# Side-chain swaps in a nanobody against Legionella IMP dehydrogenase

The surface covered by this nanobody lay on IMP dehydrogenase from Legionella, an enzyme of guanine nucleotide synthesis. It comprised a helix bearing charged and nonpolar side chains, together with neighbouring loops.

Target sequence: MEIKEAMTENPTYCHPDSTLRELAKVMKSLDTGVIPIGDGEKLHGIVTDRDITLSLAEEAHPDQTKARDIMHKGVYYCYEEDTIEKAAQDMSKLQVRRLIVLDNEKNKKMVGILSIGDIARATHDKQTCGKVINQVSEERQSAH

Starting nanobody: EVQLVESGGGLVQAGGSLRLSCVASGITRPLRYMAWYRQPPGNERDWVATIFKDDSFYADSVKGRFTVSRDNAKNTLYLQMNSLEPEDTATYYCWDNNRQIWGQGTLVTVSS

The predicted pose of the binder on its target:
């Protein structure tokens, strides 16, 4: 199974100057816990809902703290035509729970985000093809 | 293809007002996540304001003076700039966050 079949498609970026309040509102509106940070020239990093929560616990001001101040700068990539098995191996090797999905090495256009949860859901659906998909879909999965 | 074209720039006296427009062409979906940036002469591009759905966000330097808005029927983003200061002199760019594209810019010059 290729990564593009399992990934979360059509990611929305926030700019490095986006405030925590903006990030939180975008996450809520898009029902996502992760946002890539980019400025049209390159991908600078990612921010998760956990990053926002931890920043607020450290008393960060939601209108003055920026994505660039809290983002994870070590962004790890995969390509949409690679296999989910390769992606799982890369996540394990890199000790990360998400990879940024690019279209290809030449263009480096972000086309999605792949999480451990995405891989687990895709692997479980393949194993149980057509049997109990609804019950598996109703069970809660960790966002991490 | 999708293009952003800014207009409304020009020369204005300090304390004056301008309204910038950014018209998006070649789009099939409404403008939902857009921003204004500015590049002062010889400096890097700075964030000015963002609109996301019904929420608006502003840089501290422009709060209370600038207002971002949009008209989805016209695929147009606006920036109303009031109480302009010489420090507001810059080329103003429209930015589409979802499509990751810039407009060509419109020059605003605020004379003292």
């Amino acid at each position: 199974m290729e990564i593009k079949e399992a990934m979360t498609e059509n990611p929305t970026y926030c700019h490095p100057d986006s405030t925590l309040r903006e990030l939180a509102k975008v996450m809520k509106s898009l029902d996502t816990g992760v946002i890539p940070i980019g400025d049209g020239e390159k991908l600078h990093g990612i921010v998760t809902d956990r990053d926002i929560t931890l920043s607020l616990a450290e008393e960060a001001h939601p209108d003055q703290t920026k994505a660039r101040d809290i983002m994870h700068k070590g962004v790890y990539y995969c390509y949409e035509e690679d296999t989910i098995e390769k992606a799982a191996q890369d996540m394990s090797k890199l000790q990360v729970r998400r990879l940024i999905v690019l279209d290809n090495e030449k263009n480096k256009k972000m086309v999605g985000i792949l999480s451990i949860g995405d891989i687990a859901r895709a692997t479980h659906d393949k194993q149980t093809c057509g049997k109990v998909i609804n019950q598996v879909s109703e069970e809660r999965q960790s966002a991490h | 293809e999708v293009q952003l074209v800014e207009s409304g720039g020009g020369l204005v006296q300090a304390g004056g007002s301008l309204r910038l427009s950014c018209v998006a062409s070649g789009i099939t979906r409404p403008l939902r996540y857009m921003a204004w940036y500015r590049q002062p002469p010889g400096n890097e591009r700075d964030w000015v304001a963002t609109i996301f759905k019904d929420d608006s966000f502003y840089a501290d330097s422009v709060k209370g003076r600038f207002t971002v808005s949009r008209d989805n029927a016209k695929n147009t983003l606006y920036l109303q700039m009031n109480s302009l200061e010489p420090e507001d002199t810059a080329t103003y760019y429209c930015w589409d966050n979802n499509r990751q594209i810039w407009g060509q810019g419109t020059l605003v010059t605020v004379s003292s």

Residues are numbered sequentially along each chain, not by an antibody scheme. All structures and outcomes here were predicted by computation, and none was measured.

Initially, the binder's CDR2 lay against the target helix from Arg21 to Ser29, while its CDR1 residue Tyr33 spanned the helix and the preceding loop. CDR3 and the framework met the target's loops. Each variant was compared with its parent, the best design up to that point.

## Y33S + F52W + F57I

This variant was predicted to bind far more weakly. Tyr33 had packed against the target's Thr12, Cys14, Glu22 and Val26 and hydrogen-bonded to Glu22, while both CDR2 phenylalanines had rested on the helix. No reliable pose emerged, and the three swaps could not be judged separately.

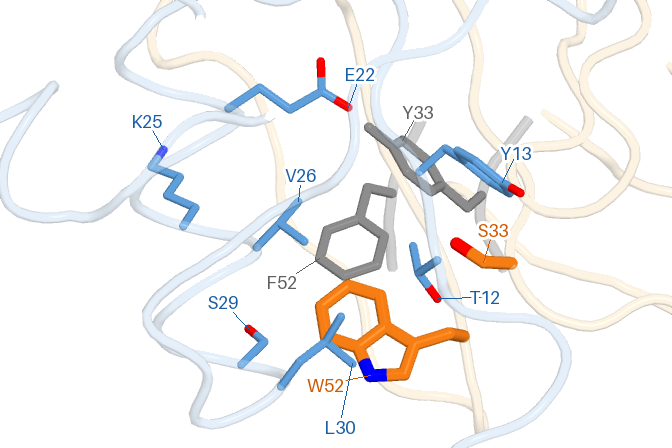
Y33S and F52W near target Thr12, Glu22 and Val26, with old side chains gray, new ones orange and target residues blue. Throughout, dashed lines are the polar contacts of just the one model drawn; the description keeps to bonds found in a majority of the models.

## F52W + N98D

A large predicted loss followed, again without a dependable pose. Phe52 had contacted the target's Val26 and Ser29, whereas Asn98 in CDR3 had only grazed Thr12. Tryptophan may have been too bulky, although the added negative charge could also have mattered.

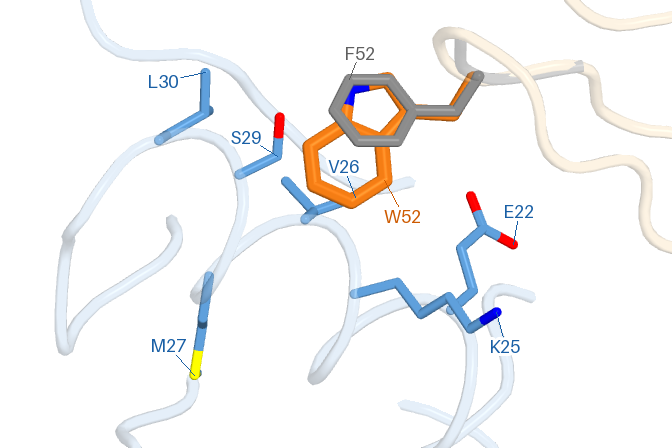
F52W near target Val26 and Ser29, with the variant superimposed on the parent's pose.

## F52I + F57M + N97L

These swaps were predicted to tighten binding. Ile52 packed on the target's Val26 and Leu30, a good nonpolar match, and Met57 covered Lys25 and Val26. In CDR3, where Asn97 had made only glancing contact, Leu97 packed on target Thr12 and Tyr13 and formed a backbone-to-backbone hydrogen bond with Tyr13.

The pose also shifted. Binder Tyr33 lost its hydrogen bond to Glu22, while framework Tyr37 switched its own from His15 to Glu22. No single swap could claim the gain, and all three entered the new parent.

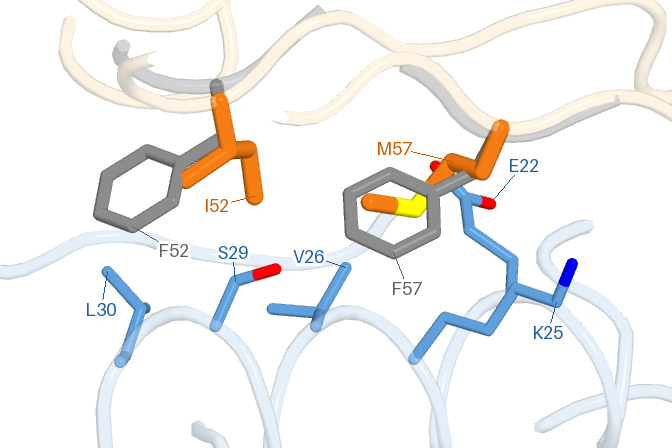
F57M and F52I near target Lys25, Val26 and Leu30, with the old binder superimposed on the new pose.

## Y33I + N98S

This pair was expected to hurt badly, and no convincing complex was found. In the parent, Tyr33 packed on target Thr12 and Leu30, and Asn98 hydrogen-bonded to Thr12. Isoleucine may have fitted poorly, or the shorter serine may have fallen out of reach.

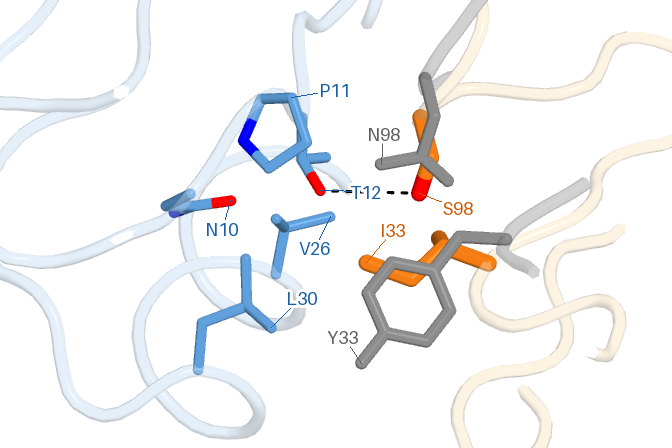
N98S and Y33I beside target Asn10, Thr12 and Leu30.

## Y33T + M57F

The outcome was a predicted gain. Thr33 kept the contact with target Thr12 but gave up Leu30, and the restored Phe57 covered Lys25 and Val26 as methionine had. Binder Ile52 lost contact with Val26, and binder Lys63 no longer sat near the like-charged Lys25.

Reduced repulsion or a firmer aromatic fit may have helped, but the contacts did not settle the cause. This variant became the parent.

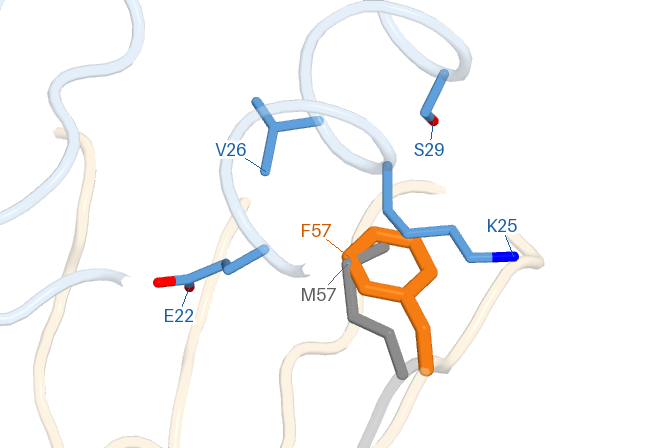
M57F beside target Lys25 and Val26.

## I52L + F57R

Predicted binding fell sharply, with no trustworthy pose. Ile52 had packed on the target's Ser29 and Leu30, and leucine altered the branching there. Arginine replaced a nonpolar ring with a positive charge next to target Lys25, a plausible source of repulsion.

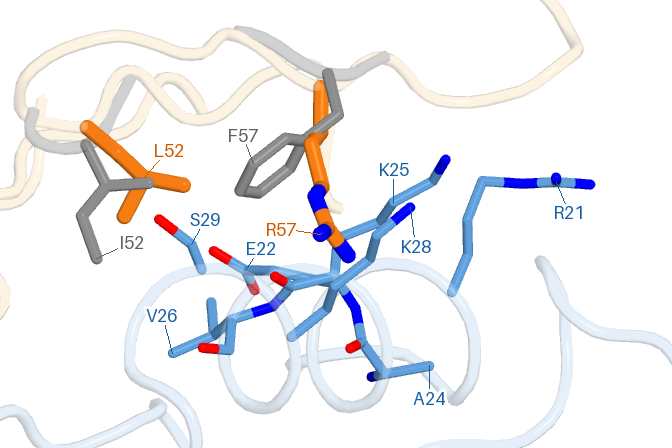
F57R and I52L near target Lys25, Val26 and Ser29, with the variant overlaid on the parent's pose.

## D55N + A59N

These CDR2 swaps left predicted binding essentially unchanged. Asn55 only brushed target Ser29, as aspartate had, while Asn59 now packed on Asp63. Binder Asn98 gained a hydrogen bond to the Asn10 backbone, but binder Glu44 lost its salt bridge to Arg68. These changes may have cancelled, and the parent was retained.

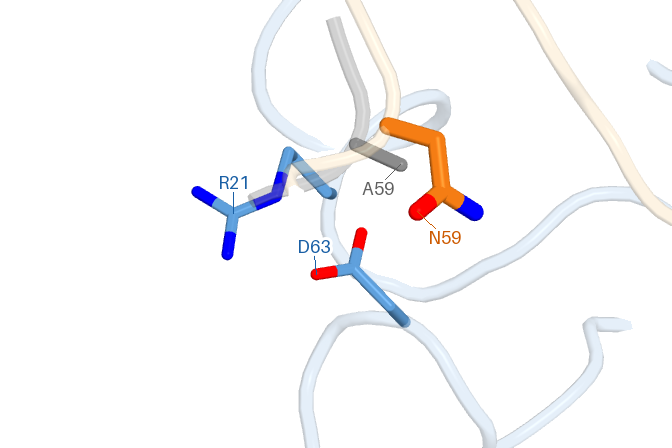
A59N beside target Arg21 and Asp63.

## R29P + D55G + L97G

The variant was predicted to bind more weakly. Binder position 29 had no stable contact before or after, and Gly55 lost only a marginal one. Gly97 preserved the backbone hydrogen bond to target Tyr13 but had no side chain to pack on Thr12 and Tyr13. That missing packing probably outweighed the new contacts elsewhere.

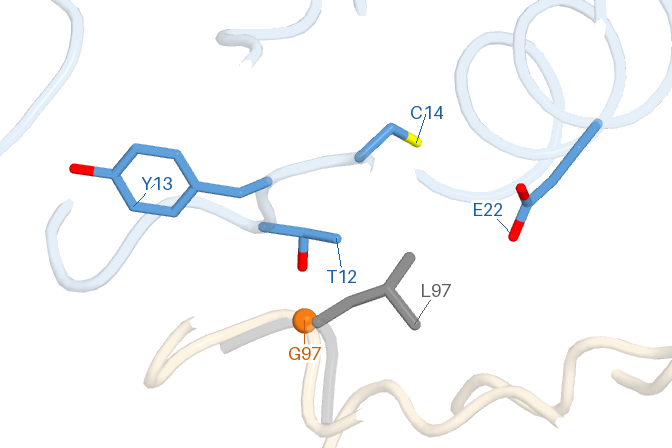
L97G beside target Thr12 and Tyr13.

## L97Y + N98Q

A predicted loss resulted. Tyr97 kept leucine's contacts, extended to target Cys14, Glu22 and Val26, and hydrogen-bonded to Glu22. However, Gln98 traded hydrogen bonds with Thr12 and the Pro11 backbone for one with the Asn10 backbone. The binder also lost Thr33's packing, Trp47's hydrogen bond to Glu22 and Glu44's salt bridge to Lys66. A larger footprint at one position apparently came at a cost to others.

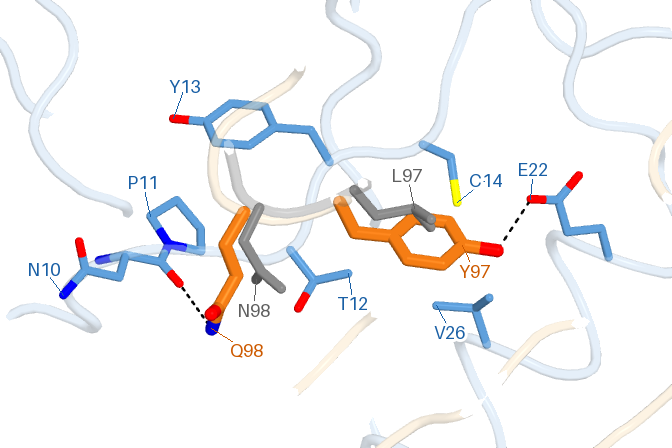
L97Y and N98Q near target Asn10, Thr12, Tyr13 and Glu22.

## T50Y + F57W

Enlarging these two CDR2 residues was expected to hurt greatly, and no credible pose remained. Thr50 had both packed on and hydrogen-bonded to target Glu22, with Phe57 nearby on the helix. The larger rings may have crowded that surface.

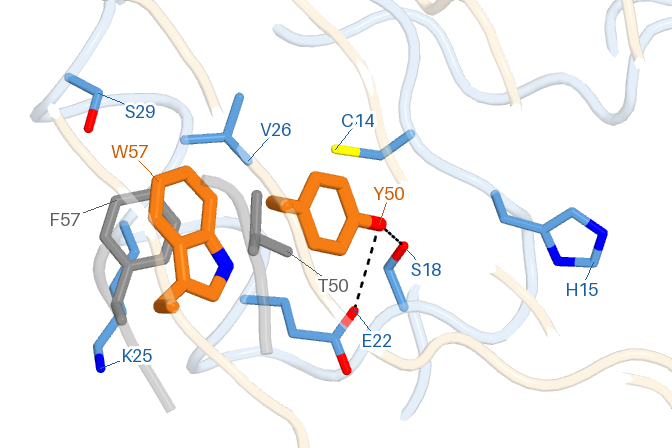
F57W and T50Y near target Glu22, Lys25 and Val26.

## R32Y + A59P

Little or no change in binding was predicted. In CDR1, Tyr32 made no lasting contact, forfeiting arginine's hydrogen bond to the backbone of target Asn10. Pro59 packed on Asp63, which alanine had scarcely reached. Either both effects were small or they balanced, and neither swap was kept.

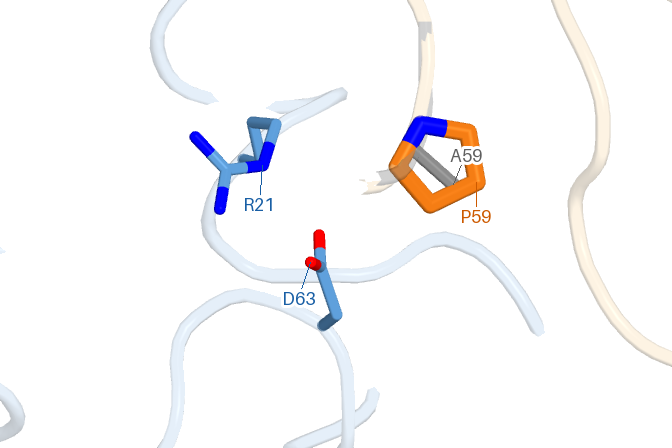
A59P beside target Arg21 and Asp63.

## T33L + D55Y

This combination was predicted to bind much more weakly and could not be placed with confidence. Thr33 had packed on target Thr12, while Asp55 lay at the fringe near Ser29. Size alone was an unlikely explanation at position 33, which had earlier held tyrosine. Leucine's shape or the new ring at 55 may have been responsible.

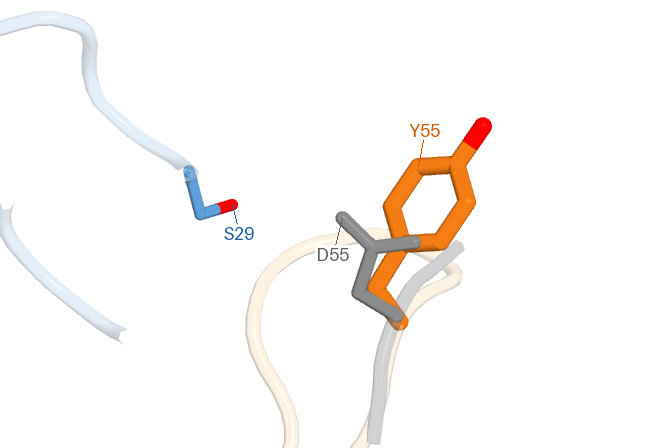
D55Y near target Ser29, with the variant overlaid on the parent's pose.

## R29P + F57L + N98K

The predicted loss was large. Pro29 again stayed clear of the target, and Leu57 still packed on Lys25 and Val26. Lys98 bonded to the backbone of target Asn10 instead of Pro11 and Thr12. Binder Thr33 also lost its packing on Thr12, and Leu97 its packing on Tyr13. As with glutamine, a longer side chain at 98 may have unsettled the loop contacts.

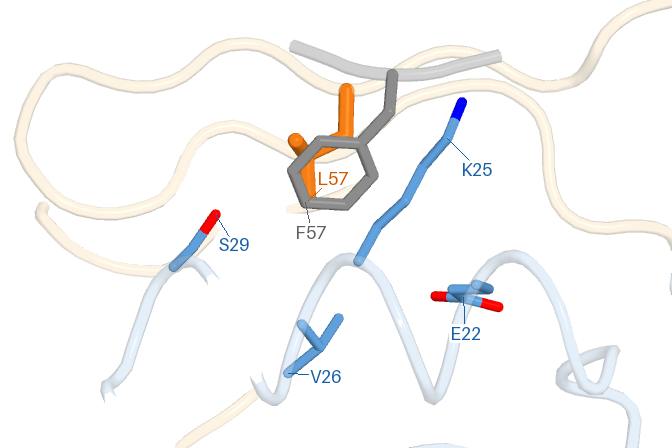
F57L beside target Lys25 and Val26.

## K53L + F57Q + L97I

Far weaker binding was predicted, with no reliable pose. Leucine could not replace the hydrogen bond from the CDR2 Lys53 side chain to the backbone of target Ser29. Glutamine put a polar group against Val26, and isoleucine changed the branching beside Thr12 and Tyr13. Any of these could have contributed.

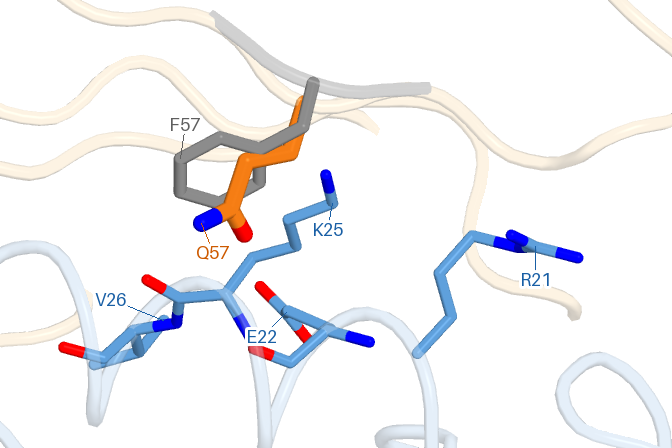
F57Q near target Lys25 and Val26, with the variant superimposed on the parent's pose.

## F57Y + L97W

Both swaps added bulk, and together they were expected to hurt severely. The pose became uncertain. Tryptophan may not have fitted against target Thr12 and Tyr13, or the tyrosine hydroxyl may have been poorly accommodated near Lys25 and Val26.

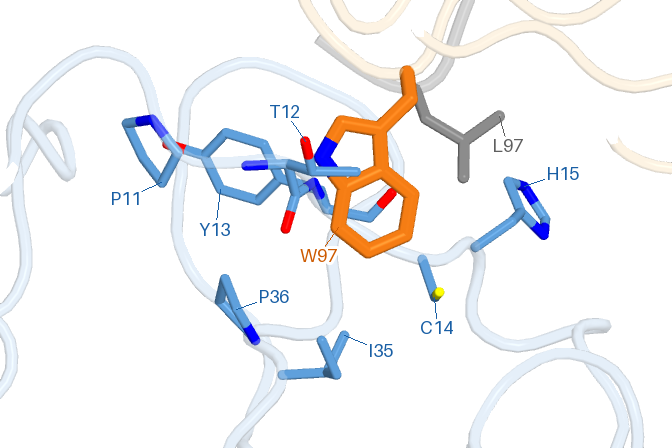
L97W near target Thr12, Tyr13 and Cys14, with the variant overlaid on the parent's pose.

## I52F + F57Y

This variant also brought a steep predicted loss and lacked a convincing pose. Phe52 had been tolerated in the starting design, but may not have suited the shifted arrangement, where isoleucine met target Ser29 and Leu30. Tyr57 appeared in both this loss and the previous one, casting suspicion on its hydroxyl without isolating it.

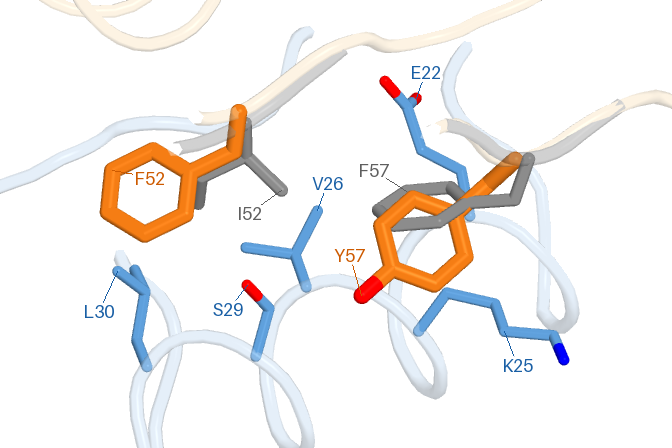
F57Y and I52F near target Lys25, Val26 and Leu30, with the variant superimposed on the parent's pose.

## Y33T + F52I + N97L

The best design overall carried these three net swaps, position 57 having returned to phenylalanine. It was predicted to bind far more tightly than the starting nanobody, with moderate confidence in its interface.

Final nanobody: EVQLVESGGGLVQAGGSLRLSCVASGITRPLRTMAWYRQPPGNERDWVATIIKDDSFYADSVKGRFTVSRDNAKNTLYLQMNSLEPEDTATYYCWDLNRQIWGQGTLVTVSS

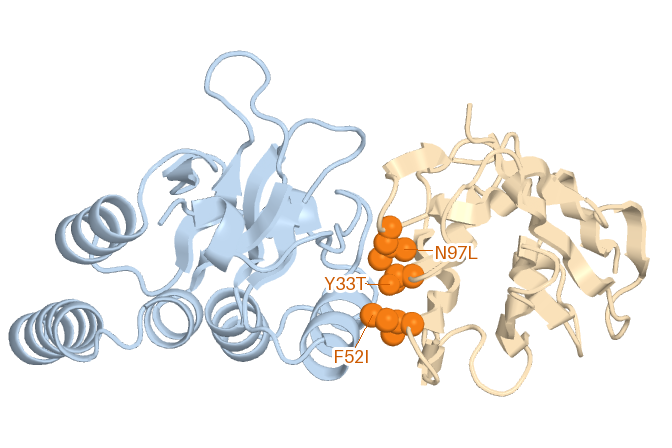
The whole final complex, with the target pale blue, the binder pale orange and side chains that differ from the start as orange spheres.

## What the target asks of a binder

On the target helix, the predictions favored nonpolar packing: binder Ile52 against Ser29 and Leu30, and Phe57 against Lys25 and Val26. The target's Glu22 took hydrogen bonds from binder Tyr37, Trp47 and Thr50. Framework Glu44 and Asp60 formed salt bridges with the target's basic residues.

Along the target loop from Pro11 to Tyr13, the favored binder residues were a compact threonine at 33, a medium-sized hydrophobic leucine at 97 and a short hydrogen-bonding asparagine at 98. Binder Trp95, Gln100 and Trp102 covered the adjoining loop surface, while position 59 tolerated change.

The predictions argued against larger rings at 50, 52 and 57, polar or charged groups at 57, glycine or aromatics at 97, and long side chains at 98. Because every swap came with others, these preferences remained inferences from combinations.